Mutations in a minibinder against ADP-ribose pyrophosphatase

Target, ADP-ribose pyrophosphatase from Pseudomonadota: MRIRPSARLLLLDQFGCVLLFKFVFRSGALAGRQYWATPGGGLEEGETFEQAALRELSEETGFHTEQVGPSIGNRSFDLQLPDGEMVRAEEQFFAVRAERGAISDSGWTDLEREVMADHHWWSTAELVSSTEIIFPDGILDLMEAAAAQPALPIAARR

Starting binder, 89 residues: MSKFEKKMLKIFKEAMEKLKKYDLTILEAYEFLERTKRLYKKLLKKKENASDEEKQKLVDAFKEALEEYVENTKEYKEEKEEEKKKKNQ

Modelled complex:
Amino acid sequence: MRIRPSARLLLLDQFGCVLLFKFVFRSGALAGRQYWATPGGGLEEGETFEQAALRELSEETGFHTEQVGPSIGNRSFDLQLPDGEMVRAEEQFFAVRAERGAISDSGWTDLEREVMADHHWWSTAELVSSTEIIFPDGILDLMEAAAAQPALPIAARR
Amino acid sequence: MSKFEKKMLKIFKEAMEKLKKYDLTILEAYEFLERTKRLYKKLLKKKENASDEEKQKLVDAFKEALEEYVENTKEYKEEKEEEKKKKNQ
Repeated sequence: MRIRPSARLLLLDQFGCVLLFKFVFRSGALAGRQYWATPGGGLEEGETFEQAALRELSEETGFHTEQVGPSIGNRSFDLQLPDGEMVRAEEQFFAVRAERGAISDSGWTDLEREVMADHHWWSTAELVSSTEIIFPDGILDLMEAAAAQPALPIAARR
Repeated sequence: MSKFEKKMLKIFKEAMEKLKKYDLTILEAYEFLERTKRLYKKLLKKKENASDEEKQKLVDAFKEALEEYVENTKEYKEEKEEEKKKKNQ
């Protein structure tokens, strides 16, 4: 079974809201359907999870920090891709604080621009009451874990 | 947008159109996007120092990968539909 490693960011603002990106499908049976996901993505060749977290934070948001702390939560689960392949997703989540600010899209690929529709800083109250599809499905538990940390890395816009 | 990037986006959009008839779940669509984003980023890095001939090989590789994914998806979904019909007999 192939391993698919990913690093994800809980980017938390001064109010405890988490940044999520909205993805929208423009055609097909899923047209008009949408989901929200944390910043992040797959590891590149030779990267640690921490290196991938730093890279994805910068590329997707424009926020920078010199290092991330230890992972605040790990997810391991088997999933079946649309083509029937079974993979094991290995996800590590890194909490980072920042002052809420503009998101830079200068690091986005053209493919990301095609599907990325919006972003929002979600409060826990919004997450509890929402009917939206949000990845990861355990995001509230991760936010609780982040709140239990005595200090989180602080990122800033450049 | 460069000629390379225009070709790659066209390939991506064509694959999305072909996949629409297989009724992907939201999770399946999310996984298609994550896989494709990862491949696209890898090929963009290889393009940086590539000749025009090498760039075309990267475009062809992307097309072949997405067409294979679409064909595998078709085969898998048709197998699941056949299995469902046999259980209902």

All structures were computed, and each effect came from comparing predicted interfaces rather than from measurement.

1. In a word, the predicted effect of the binder mutation Glu34Leu was unfavorable. Glu34, on helix 2, had formed a salt bridge with target Arg8, whereas leucine only grazed target Arg4. Binder Lys37 also lost its packing against target Leu111. Depriving the arginine of its charged partner was the likely cost, and the starting design remained the incumbent.

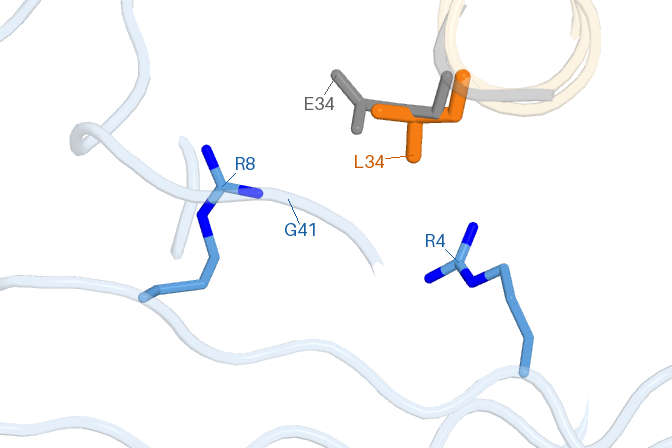
Binder Glu34Leu near target Arg4, Arg8 and Gly41, with the old side chain gray, the new one orange and target residues blue. Each close-up shows one of several predicted models, with close polar atoms joined by dashes; the text counts only contacts that most of the models share.

2. The change was Leu9Lys, Ile26Asp and Lys37Leu; the binder's predicted hold on the target was far looser. Leu9, on helix 1, had rested against target Asp110 and Leu111. On helix 2, Ile26 had nestled among target Arg33, Tyr35, Ile133 and Phe135, and Lys37 had met target Leu111 and Glu112. The variant could not be placed reliably. Aspartate seemed ill suited to a largely nonpolar patch, but its effect was not isolated.

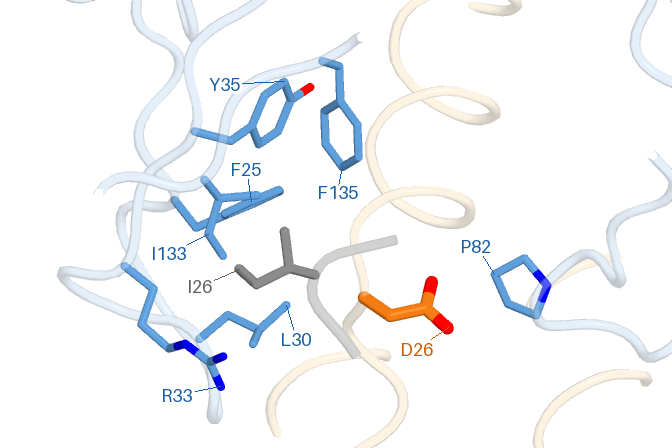
Binder Ile26Asp, overlaid on the earlier pose, among target Arg33, Tyr35, Ile133 and Phe135.

3. Next came Thr25Ile, which was predicted to worsen binding greatly. Thr25, in the binder loop before helix 2, had only brushed target Leu30, and the variant's position on the target was uncertain. So slight a contact did not explain so large a loss.

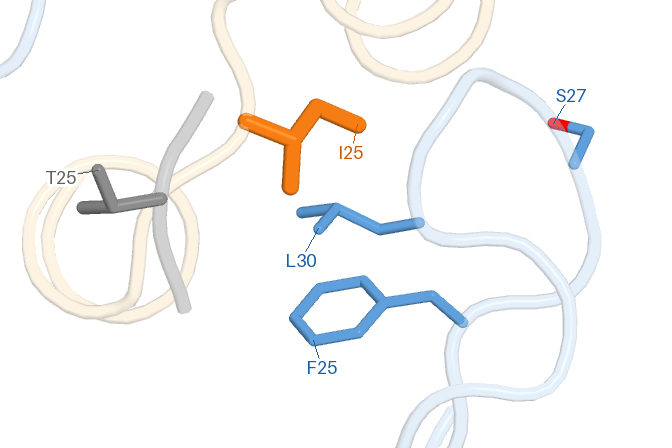
Binder Thr25Ile, overlaid on the earlier pose, near target Phe25, Ser27 and Leu30.

4. On this prediction, Phe12Leu with Tyr30Lys left binding about the same. On helix 1, Phe12 had contacted target Leu111 and Val115; leucine reached only the former. On helix 2, lysine preserved Tyr30's packing against target Tyr35 and Phe135, but replaced a hydrogen bond to target Arg8 with a nearby like charge. Binder Thr36 gained contact with target Leu111. Neither mutation was retained.

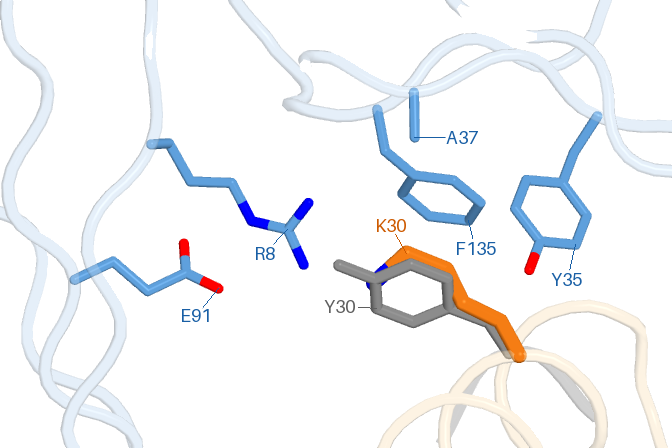
Binder Tyr30Lys beside target Arg8, Tyr35 and Phe135.

5. Modeling suggested that Tyr30Lys with Lys37Phe, versus the incumbent, loosened binding severely. No dependable pose emerged. Because Tyr30Lys had been tolerated in variant 4, suspicion fell on Lys37Phe, which exchanged a flexible cation for a bulky ring beside target Glu112, though it was not tested alone.

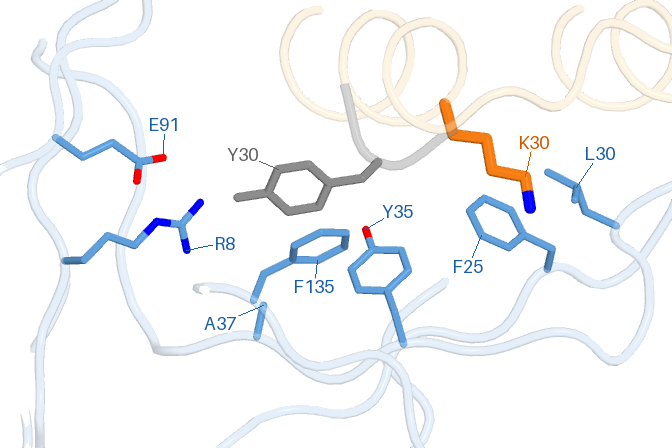
Binder Tyr30Lys, overlaid on the earlier pose, near target Arg8, Tyr35 and Phe135.

6. Put briefly, the prediction for Phe12Leu alone was worse. The smaller side chain again kept target Leu111 and lost target Val115, suggesting that the ring covered this hydrophobic pair better. Binder Arg38 gained a hydrogen bond to the backbone of target Pro5 and packing against target Gly42, evidently without compensating. The contacts did not clearly explain why variant 4 had escaped this penalty.

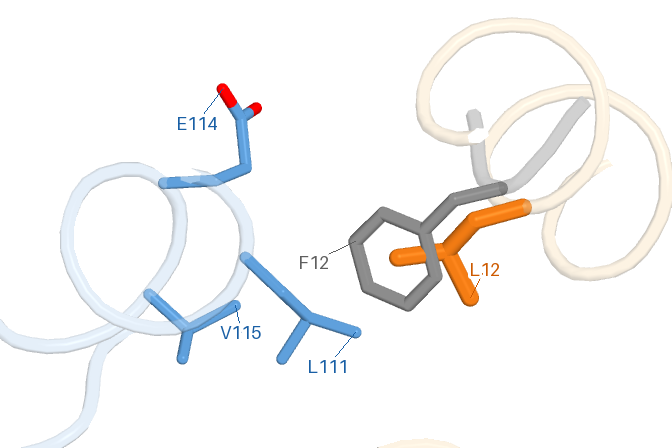
Binder Phe12Leu facing target Leu111, Glu114 and Val115.

7. The mutations were Met1His and Glu5Tyr; the computed grip on the target was much weaker. The binder's terminal Met1 and helix 1 residue Glu5 had both lain against target Asp110. Replacing Glu5 removed a like-charge pairing, which might have been expected to help, yet the variant had no trustworthy placement. The cause remained unresolved.

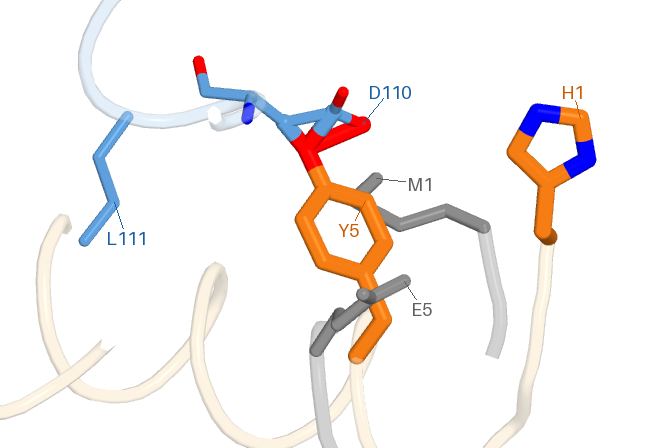
Binder Met1His and Glu5Tyr with target Asp110 and Leu111.

8. Leu9Met, considered next, tended to leave predicted binding alone. Methionine, also nonpolar, met target Asp110 and Leu111 as leucine had, consistent with a conservative exchange. Binder Thr36 picked up contact with target Leu111 to no evident benefit, and the incumbent stood.

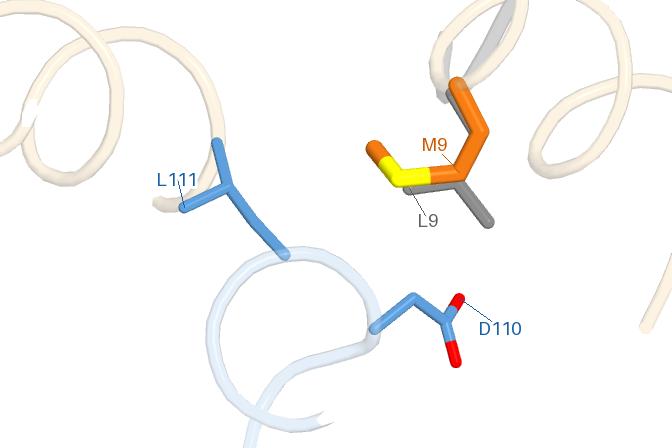
Binder Leu9Met beside target Asp110 and Leu111.

9. According to the prediction, Lys13Asn with Lys20Phe, both on helix 1, made binding stronger. Asn13 gave up lysine's salt bridge to target Glu114 and scarcely reached that residue. Lys20 had touched target Gly28, whereas Phe20 packed against target Phe25 and formed a backbone-to-backbone hydrogen bond with target Ala29. Among other shifts, binder Ile26 also gained contact with target Phe25. Added nonpolar packing plausibly outweighed the lost salt bridge, although the mutations were not separated. This variant became the incumbent.

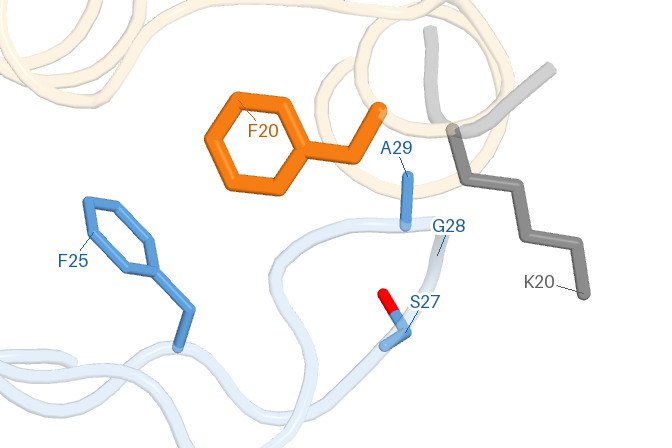
Binder Lys20Phe near target Phe25, Ser27, Gly28 and Ala29.

10. The modeled complex suggested that Phe20Leu, versus the new incumbent, tightened binding. Leucine kept the contact with target Phe25 and the backbone hydrogen bond to target Ala29, and added packing against target Ser27 and Leu30. A smaller, branched side chain apparently fitted this target loop more closely than a flat ring. Leu20 was carried forward alongside Asn13.

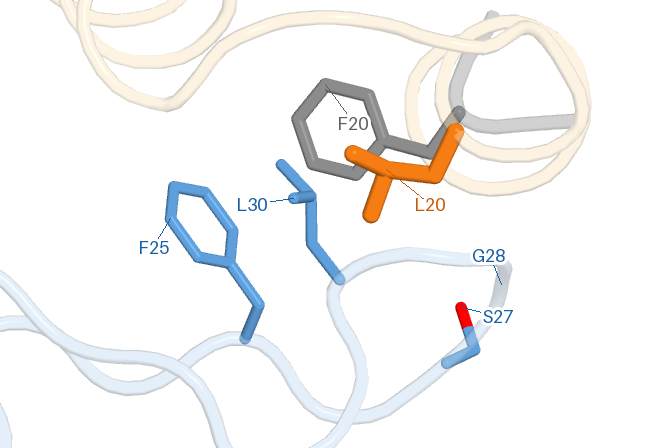
Binder Phe20Leu near target Phe25, Ser27, Gly28 and Leu30.

11. In short, Glu28Arg was predicted to be far worse. Glu28, on helix 2, had leaned on target Pro82, and the variant could not be positioned with confidence. The reversed charge or greater length might have been responsible, but with no salt bridge to the target at stake, the contacts offered little explanation.

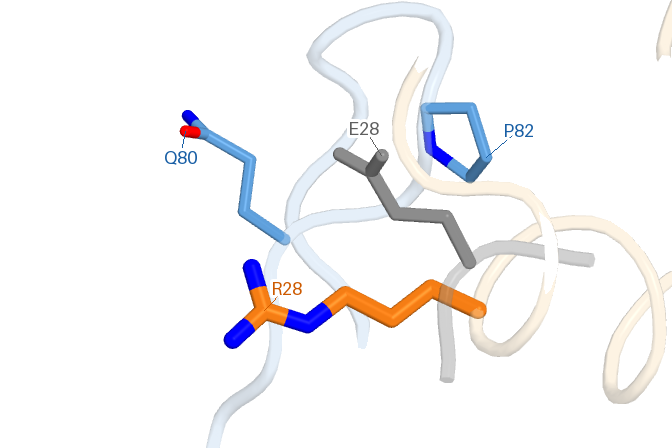
Binder Glu28Arg, overlaid on the earlier pose, beside target Gln80 and Pro82.

12. The change comprised Leu9Glu, Phe12Leu and Tyr30Lys; the expected hold on the target was looser. In the incumbent, Leu9 had contacted target Asp110, Leu111 and Glu114. Glutamate made no persistent contact, perhaps because the two acidic residues repelled it. Leu12 again missed target Val115, while Lys30 retained the packing against target Tyr35 and Phe135 and sat near target Arg8. Reduced packing along binder helix 1 was a plausible cause, and the variant was discarded.

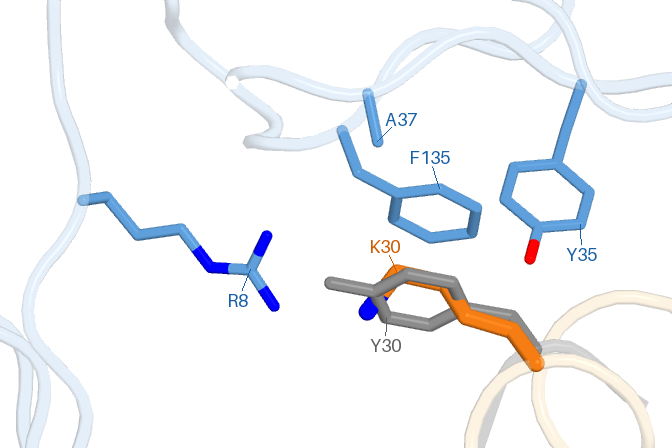
Binder Tyr30Lys among target Arg8, Tyr35, Ala37 and Phe135.

13. Then came Glu28Pro, Glu34Ile and Lys41Arg, which together worsened predicted binding sharply. All lay on helix 2, where Glu28 had touched target Pro82, Glu34 had paired with target Arg8, and Lys41 had formed salt bridges with target Glu56, Glu59 and Glu112. No reliable complex was obtained. Earlier losses at binder positions 28 and 34 made those mutations the likelier causes, and proline can also distort a helix.

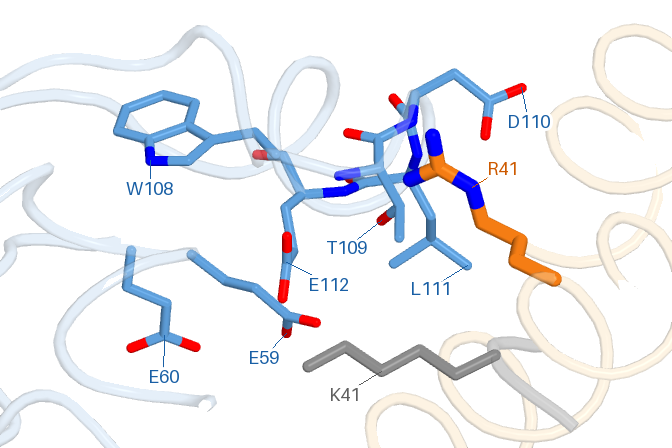
Binder Lys41Arg, overlaid on the earlier pose, near target Glu59, Glu60, Thr109 and Glu112.

14. On this prediction, Tyr30Lys, Lys41Arg and Glu48Lys together strengthened binding. Arg41 kept the salt bridges to target Glu59 and Glu112 and lost the one to Glu56. It also hydrogen-bonded to the backbone of target Gly107 and shed lysine's close approach to the like charge of target Arg55. Lys30, near target Arg8, packed against target Tyr35 and Phe135 as tyrosine had, and binder position 48 made no lasting contact before or after. Elsewhere, binder Lys37 gained a salt bridge to target Glu112, while binder Arg35 lost one to target Glu85. Arginine's broader hydrogen-bonding group may have helped, but no variant isolated it. All three mutations entered the incumbent.

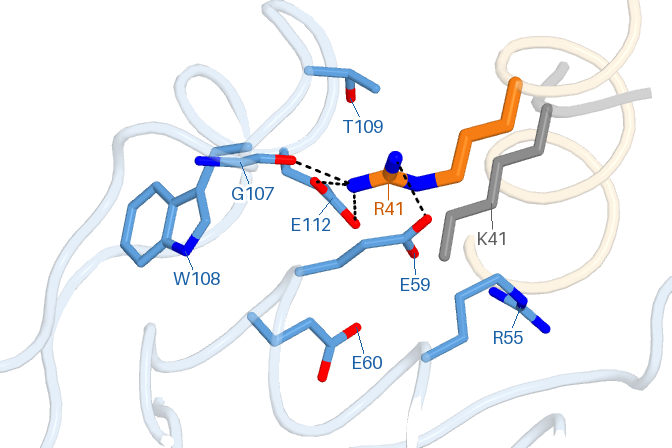
Binder Lys41Arg among target Arg55, Glu59, Gly107, Thr109 and Glu112.

15. The modeled complex indicated that Leu9Met with Phe12Met loosened binding relative to the incumbent. Met9 added target Asp110 to leucine's contacts with target Leu111 and Glu114, and binder Thr36 gained contact with target Leu111. Met12, however, lost target Val115. Since Leu9Met had been neutral in the starting design, removal of the Phe12 ring was the more probable cause. Neither mutation was kept.

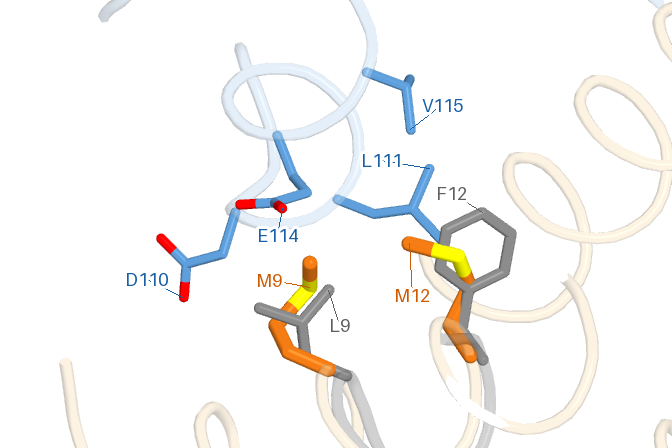
Binder Leu9Met and Phe12Met facing target Asp110, Leu111, Glu114 and Val115.

The best design overall was variant 14, carrying Lys13Asn, Lys20Leu, Tyr30Lys, Lys41Arg and Glu48Lys. Its interface was modeled with confidence, and its predicted binding was far better than that of the starting design.

Final binder: MSKFEKKMLKIFNEAMEKLLKYDLTILEAKEFLERTKRLYRKLLKKKKNASDEEKQKLVDAFKEALEEYVENTKEYKEEKEEEKKKKNQ

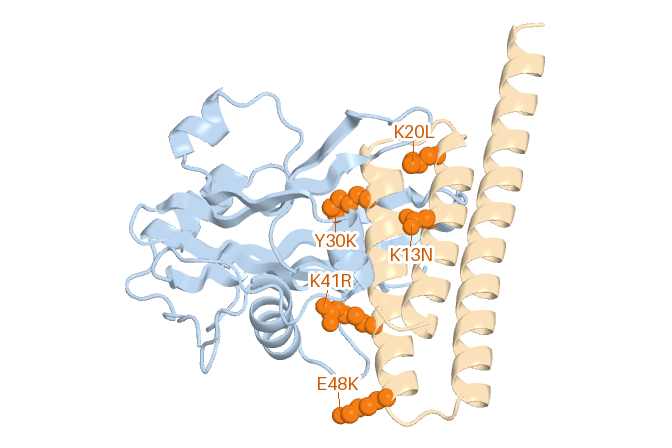
The whole final complex, with the target pale blue, the binder pale orange and side chains that differ from the start as orange spheres.

The predictions favored nonpolar anchors at three binder positions. Phenylalanine at 12 spanned target Leu111 and Val115, leucine at 20 fitted the target loop from Ser27 to Leu30, and isoleucine at 26 sat among target Phe25, Tyr35, Ile133 and Phe135. Binder position 9 accepted leucine or methionine, and position 30 accepted tyrosine or lysine, both long enough to lie against the target's aromatic rings.

They also favored complementary charges along binder helix 2: Glu31 and Glu34 opposite target Arg4 and Arg8, and Lys37 and Arg41 toward the target's acidic cluster of Glu59, Glu60 and Glu112. On binder helix 3, Tyr69, Thr73 and Tyr76 covered the target stretch from Gln80 to Gly84, although these, like binder Glu31, were never varied.

The predictions disfavored shrinking binder Phe12, making Glu34 nonpolar, and the mutations Thr25Ile and Glu28Arg, despite the modest contacts at those last two positions. On the weaker evidence of combined mutations, they also argued against acidic residues at binder positions 9 and 26, hydrophobic residues at 37, and Met1His paired with Glu5Tyr.